Changing a Binder for the Myosin-M DH Domain, One Round at a Time

The target is the DH domain of the Myosin-M heavy chain from Dictyostelium discoideum.

Target sequence: FRIKIINELIETERDYVRDLNIVVEVFLNPIREKQLLSAKDINSLFSNIEILFSINMNVLKALEKDKDPLCENISVGQTFLDMSHYLKMYTTYCSNQQNALKILEEEKIKNQPFREYLEFCMNDSVCRGLPLNSFIIKPVQRICKYPLLIKETIKFTPNDHPDKPALEEVDKKISDIVQSINEA

Starting binder, the first parent: SILLIEPYKVVMRILKRRKNAEKLMEKLERYYEKAKDSGSDDDLEDFIDFIVDLWDNGDFLNYSINQ

Backbone model:
């Protein structure tokens, strides 16, 4: 049961980091390079996504570095406890989400070159047929999933496991921040 | 820790794309060096708060910086 939950956490983190890479490399960087949006609109649409990508690449790297086939020695709790310092940056991203979606819809209507680029990207197999809208909500979805995954990991982690204290501490910190995001 | 250097590099790259960001780049470096040298959670939180304020003060990232 613990092995299954930890493998789910790692696999979904890998998928999340891949999707963040798509936002940055397929959308953000080319949109900036092609000058399809103003610097103001780029910031409104993407916010601090580049920082989130960097943080979660490090989370994934830490999880994969310590992974053993039986998930006996992996430090999930300590990895997310270290990440918890950066949770304020998720609050910044999430609080801007409605503004980001508003800008996206407005620019899709009034900005033909931008709209055509988005259609080109959606037809590219890298995007798996998904629009930019679907990618920019991923950080909001992901931060809401972490409390659930951490609680399941705690449930199946023996009380004497070295990682148990860190898991319990991070559960408190992440749950408080996610509740704050949901109430805003 | 490793979670310090990578956010620093990303934010520095973002600031380098902006005109008139030299004072903010100097401030970011000072927060980074203090957190790196001390290793304390308080200095790490100060570094993170500075970065958060850059986005919460959206005028900076969209417009020229007032000096």
């Amino acid at each position: 049961f613990r092995i299954k939950i930890i493998n789910e956490l790692i696999e979904t983190e890998r998928d999340y980091v891949r999707d963040l890479n798509i936002v940055v490399e397929v959308f953000l960087n080319p949109i900036r390079e092609k000058q399809l949006l103003s610097a103001k609109d780029i910031n409104s649409l993407f916010s601090n996504i580049e920082i989130l990508f960097s943080i979660n690449m490090n989370v994934l790297k830490a999880l994969e570095k310590d992974k053993d086939p039986l998930c006996e020695n992996i430090s999930v709790g300590q990895t997310f406890l270290d990440m918890s310092h950066y949770l304020k940056m998720y609050t910044t991203y999430c609080s801007n989400q409605q503004n980001a979606l508003k800008i996206l819809e407005e620019e899709k209507i009034k900005n033909q070159p931008f709209r055509e680029y988005l259609e080109f990207c959606m037809n590219d197999s890298v995007c798996r047929g998904l629009p930019l809208n679907s990618f920019i909500i991923k950080p909001v979805q992901r931060i809401c999933k972490y409390p659930l995954l951490i609680k399941e990991t705690i449930k199946f982690t023996p009380n004497d496991h070295p990682d148990k204290p860190a898991l319990e501490e991070v559960d408190k910190k992440i749950s408080d921040i996610v509740q704050s995001i949901n109430e805003a | 820790s490793i979670l310090l250097i990578e956010p620093y590099k990303v934010v520095m790259r973002i600031l380098k794309r902006r005109k008139n960001a030299e004072k903010l780049m100097e401030k970011l470096e000072r927060y980074y060096e203090k957190a790196k040298d001390s290793g304390s959670d308080d200095d790490l939180e100060d570094f993170i708060d500075f970065i958060v304020d850059l986005w919460d003060n959206g005028d900076f990232l969209n417009y020229s910086i007032n000096q």

Nobody has made or tested any binder described here; the structures and the binding outcomes alike are computed.

Is W55V something I'd regret ordering, binding-wise? Probably; predicted binding gets much worse, and the parent stays. In the parent, Trp55 on the binder's helix 3 lies against the target's Ser47, Asn48, Ile51 and Thr92, and its side chain hydrogen-bonds to the backbone of Ser47. With valine, the model no longer settles on a binding position, so there are no new contacts to read. A likely reason is that valine is much smaller and has no polar group to replace that hydrogen bond.

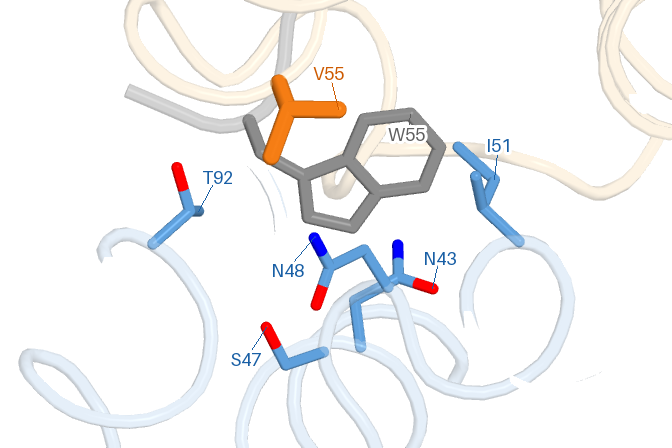
W55V in close-up, with the old side chain in gray, the new one in orange, and the target's Asn43, Ser47, Asn48, Ile51 and Thr92 in blue. Here and below, any dashes link polar atoms that lie close in one sampled model; the description keeps to bonds found in a majority of the models.

We would like to know, if possible, whether the variant carrying W55V and Y63F should be considered a downgrade from the parent. Yes, a large one by prediction, so the parent is kept. This time the binder is placed, but in a shifted position. Val55 reaches the target's Asn48, Met89 and Thr92, while Phe63, in a loop, only grazes Lys40 and Asn43. Binder residues Phe60 and Leu61 pick up Ile51 and Ser47, but Asp41, Leu44 and Glu45 all let go of His85. The loss probably reflects that missing group of contacts, though the two changes cannot be separated.

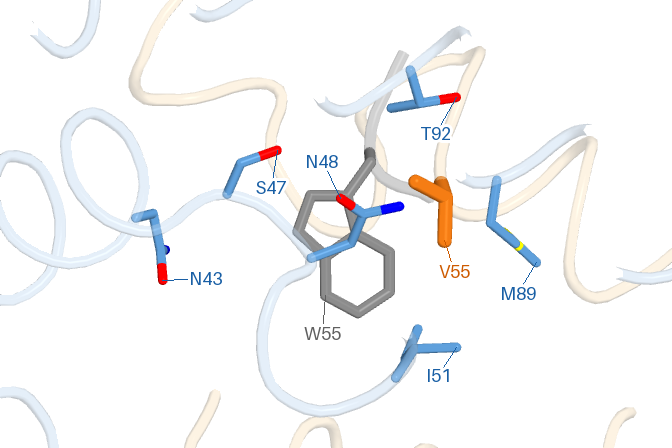
W55V in close-up from the variant that also carries Y63F, with the target's Asn43, Ser47, Asn48, Ile51, Met89 and Thr92.

I would appreciate it if you could let me know whether W55V and D56N together tend to improve or spoil binding to the target. They tend to spoil it, and badly, according to the prediction; the parent remains. Asp56, next to Trp55 on helix 3, makes only slight contact with the target's Thr92 in the parent, so it has little to lose. The variant has no dependable modelled position, and the loss of Trp55's broad aromatic surface may again be the larger part of the problem.

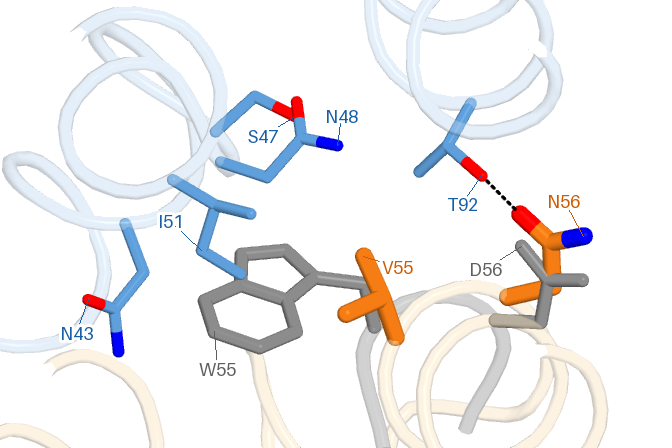
W55V and D56N in close-up, with the target's Asn43, Ser47, Asn48, Ile51 and Thr92.

Is the pair E45N and D56E something I'd regret ordering, binding-wise? Probably; predicted binding gets worse, and neither change is carried forward. Glu45 on helix 3 hydrogen-bonds to the target's His85 and forms a salt bridge with Lys88. Asn45 keeps the link to His85 but, being uncharged, cannot form the salt bridge, which may explain the loss. Glu56 touches Thr92 as lightly as Asp56 did. Nearby, Asp41 loses His85 and Val52 loses Lys88.

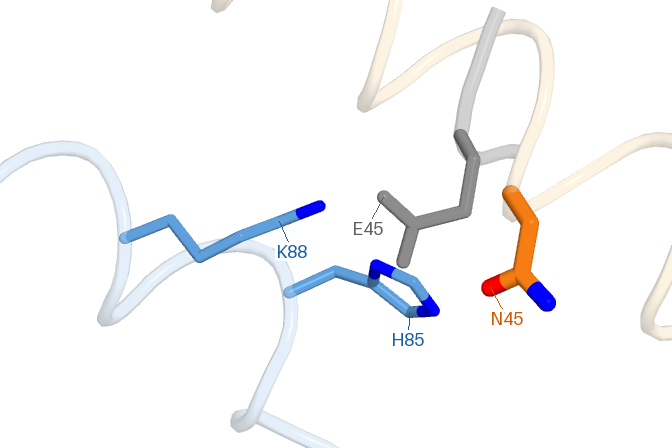
E45N in close-up, with the target's His85 and Lys88.

We would like to know, if possible, whether the E45L variant should be considered a downgrade from the parent. Yes, and a large one in the computed ranking, so Glu45 stays. Leucine is similar in size to glutamate but has neither charge nor polarity, so it can offer nothing comparable to Lys88 or His85. That is a plausible reason for the drop. The model gives no trustworthy placement for this variant, so its actual contacts are unknown.

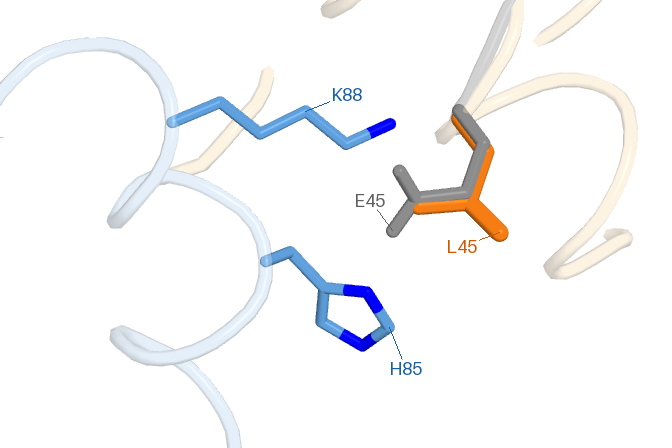
E45L in close-up, laid onto the earlier design's position, with the target's His85 and Lys88.

I would appreciate it if you could let me know whether the N62Q substitution tends to improve or spoil binding to the target. It seems to do neither; predicted binding is about the same, and the parent is retained. Asn62 sits in a loop after helix 3 and has no lasting contact with the target. Gln62 has none either. Swapping one uncharged polar side chain for a slightly longer one probably matters little where nothing is being touched.

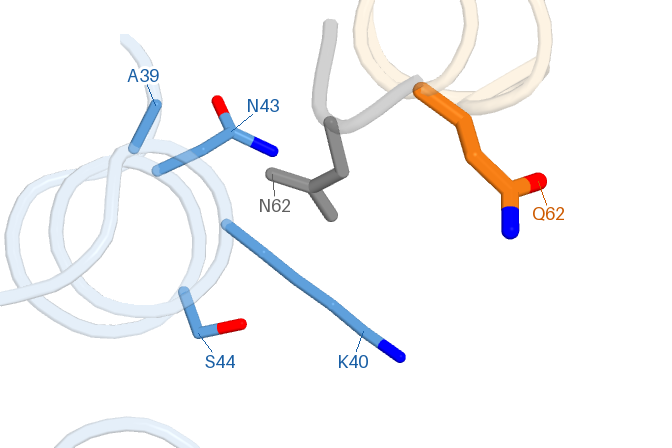
N62Q in close-up, with the target's Ala39, Lys40, Asn43 and Ser44.

Is the pair W55V and N62G something I'd regret ordering, binding-wise? Not really; predicted binding is about unchanged, and the parent carries on without either change. Val55 now rests only on the target's Met89, and Gly62 touches nothing. Asp41 and Leu44 lose His85. On helix 1, Leu4 gains Asp82 and takes over the backbone hydrogen bond to Tyr86 that Leu3 had made, while Glu6 gains Asn58. These gains may offset the losses, but the contacts do not show why W55V is tolerated here and not in the earlier rounds.

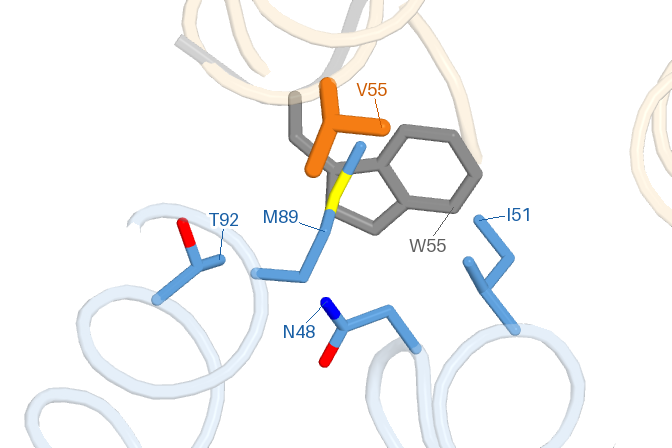
W55V in close-up from the variant that also carries N62G, with the old binder laid onto the new position and the target's Asn48, Ile51, Met89 and Thr92.

We would like to know, if possible, whether the variant with D41H and E45R should be considered a downgrade from the parent. Yes, a large one by prediction, and the parent stands. In the parent, Asp41 rests against the target's His85, and Glu45 pairs with Lys88. Arg45 reverses the charge at that second position, so repulsion from Lys88 is a likely contributor. No reliable binding position emerges, and the share owed to His41 cannot be told.

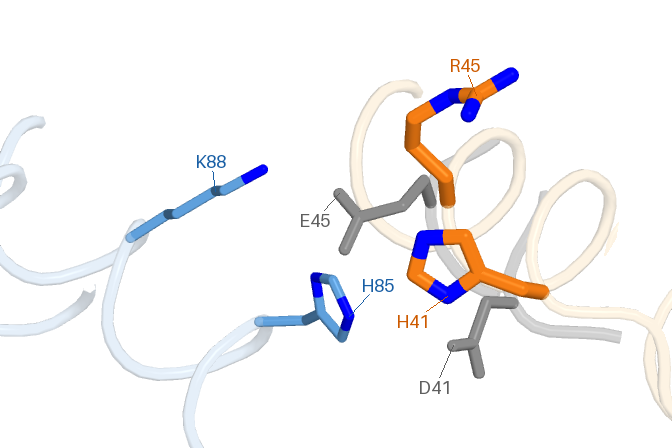
D41H and E45R in close-up, with the target's His85 and Lys88.

I would appreciate it if you could let me know whether S38T and N62D together tend to improve or spoil binding to the target. They seem to do neither; the computed result is about level, and the parent is unchanged. Ser38, on helix 2, and Asn62 make no steady contact with the target, and neither do their replacements. Asp41 does lose its contact with His85, yet the overall prediction hardly moves.

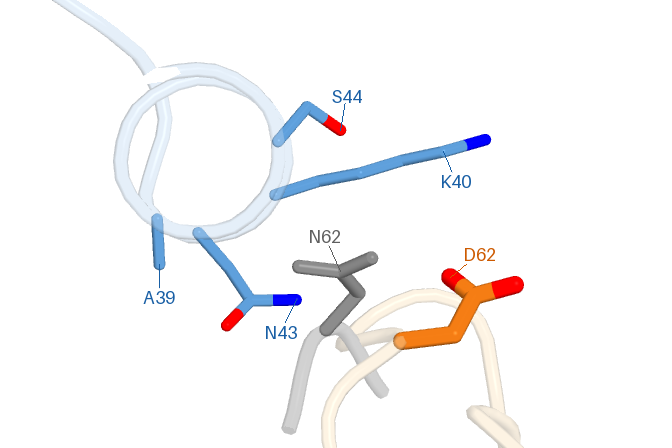
N62D in close-up, with the target's Ala39, Lys40, Asn43 and Ser44.

Is R17V something I'd regret ordering, binding-wise? Not really; binding is predicted to stay about the same, so Arg17 remains in the parent. On helix 1, Arg17 forms a salt bridge with the target's Glu50 but also lies close to Arg32, which carries the same charge. Val17 touches neither, and Ile14 loses its contact with Glu50. Perhaps giving up an attraction and a repulsion together comes out roughly even.

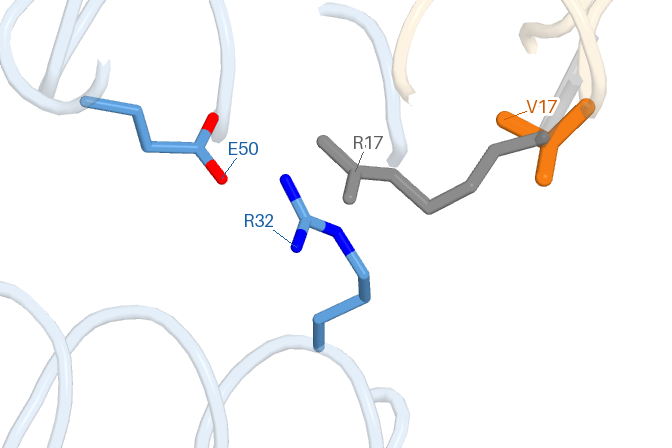
R17V in close-up, with the target's Arg32 and Glu50.

We would like to know, if possible, whether the variant with L3I and I48F should be considered a downgrade from the parent. Yes, a plain one by prediction, and neither change is kept. Ile3, on helix 1, holds the backbone hydrogen bond to the target's Tyr86 but loses Asp82. Phe48, on helix 3, keeps His85 and Tyr86 and adds Met89, while its neighbors Asp41 and Leu44 lose His85. The bulkier phenylalanine may disturb those neighbors, though the blame cannot be divided between the two changes.

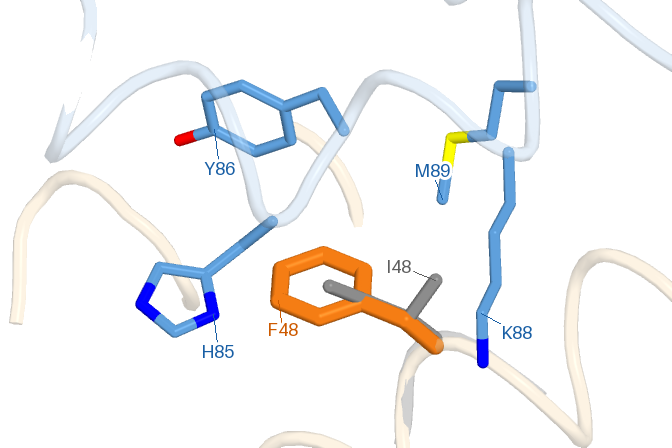
I48F in close-up, with the target's His85, Tyr86, Lys88 and Met89.

I would appreciate it if you could let me know whether the I48K substitution tends to improve or spoil binding to the target. It tends to spoil it, with a large predicted loss, and Ile48 stays in the parent. Ile48 rests its greasy side chain on the target's His85 and Tyr86. Lysine puts a positive charge there instead, which is probably a poor substitute for that contact. The model cannot place the variant with any confidence.

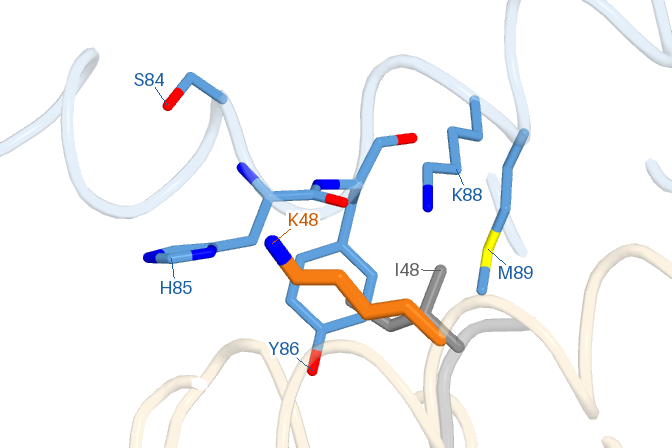
I48K in close-up, laid onto the earlier design's position, with the target's Ser84, His85, Tyr86, Lys88 and Met89.

Is the pair V10Q and E45M something I'd regret ordering, binding-wise? Probably; predicted binding gets much worse, and the parent is left alone. Val10, on helix 1, sits against the target's Glu50 and Ile51, where glutamine is more polar. Met45 lacks the charge that Glu45 offers Lys88. Either change could contribute, but they were made together and the model finds no dependable position, so the cause stays open.

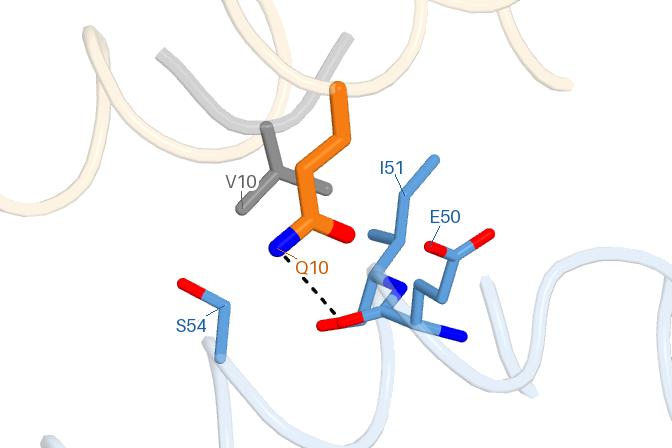
V10Q in close-up, with the target's Glu50, Ile51 and Ser54.

We would like to know, if possible, whether the E6S variant should be considered a downgrade from the parent. No, an upgrade by prediction, and E6S is carried forward into a new parent. Glu6, on helix 1, only brushes the target's Ser54 and Asn58. Ser6 forms a hydrogen bond with Asn58. A small, uncharged polar side chain seems to suit this polar spot better than a longer, charged one.

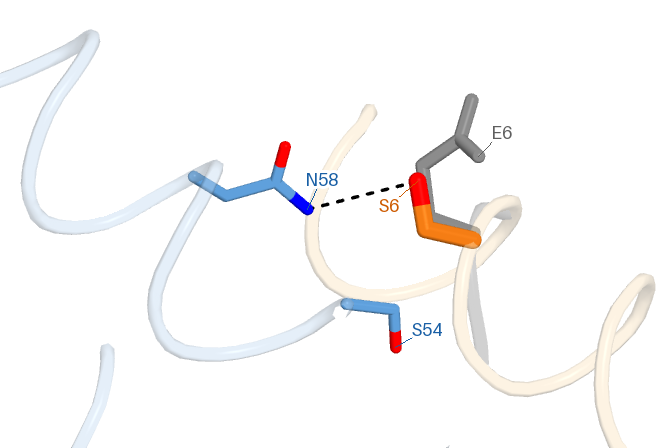
E6S in close-up, with the target's Ser54 and Asn58.

I would appreciate it if you could let me know whether I2Q and P7V, added to the parent with Ser6, tend to improve or spoil binding to the target. They tend to improve it, by a large predicted margin, and both are kept. Ile2 had rested on the target's Asn58 and hydrogen-bonded to it through its backbone; Gln2 scarcely meets it. Val7 still lies against Tyr86, as Pro7 did. Around them, Leu3 gains Ile55, Leu4 takes over Leu3's backbone hydrogen bond to Tyr86, and the backbone of Ser6 bonds to Ser54. These new contacts may account for the gain, but the two changes are not separated.

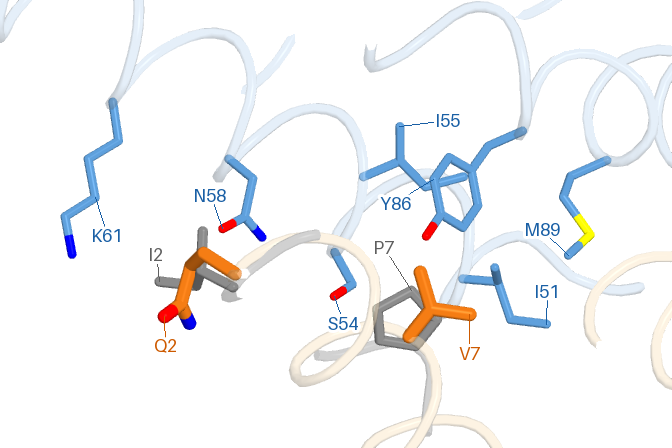
I2Q and P7V in close-up, with the target's Ile51, Ser54, Ile55, Asn58, Lys61, Tyr86 and Met89.

The best design overall is therefore the starting binder with I2Q, E6S and P7V, predicted to bind far better than the start.

Final binder: SQLLISVYKVVMRILKRRKNAEKLMEKLERYYEKAKDSGSDDDLEDFIDFIVDLWDNGDFLNYSINQ

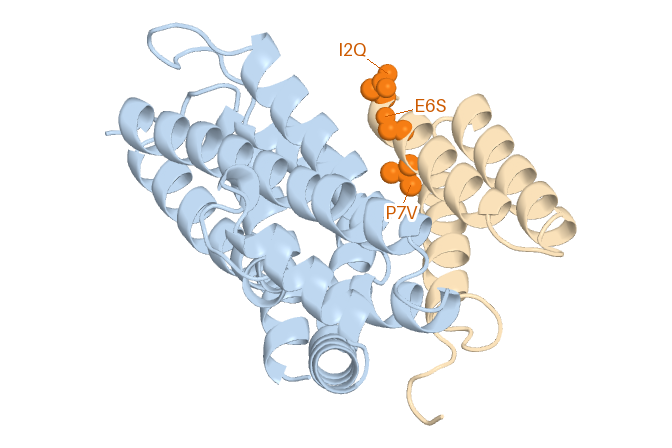
The whole final complex, with the target in pale blue, the binder in pale orange, and the side chains that differ from the start as orange spheres.

What does this target want from a binder? The predictions favor two helices working together. On helix 1, they favor greasy side chains at positions 3, 7, 10 and 11, resting on the target's Ile51, Ile55 and Tyr86, with a small polar serine at position 6 facing Ser54 and Asn58. Arg17 looks replaceable, since valine there costs little.

On helix 3, position 45 is best left as glutamate opposite Lys88: every replacement tried lost ground, though only leucine was tested alone. Position 48 favors a greasy, medium-sized side chain; lysine is a clear thing to avoid, while the case against phenylalanine is clouded by L3I. Tryptophan is the safer choice at position 55, because valine alone fares much worse, yet valine beside N62G breaks even. Position 62 touches nothing and tolerates change, so effort is better spent elsewhere.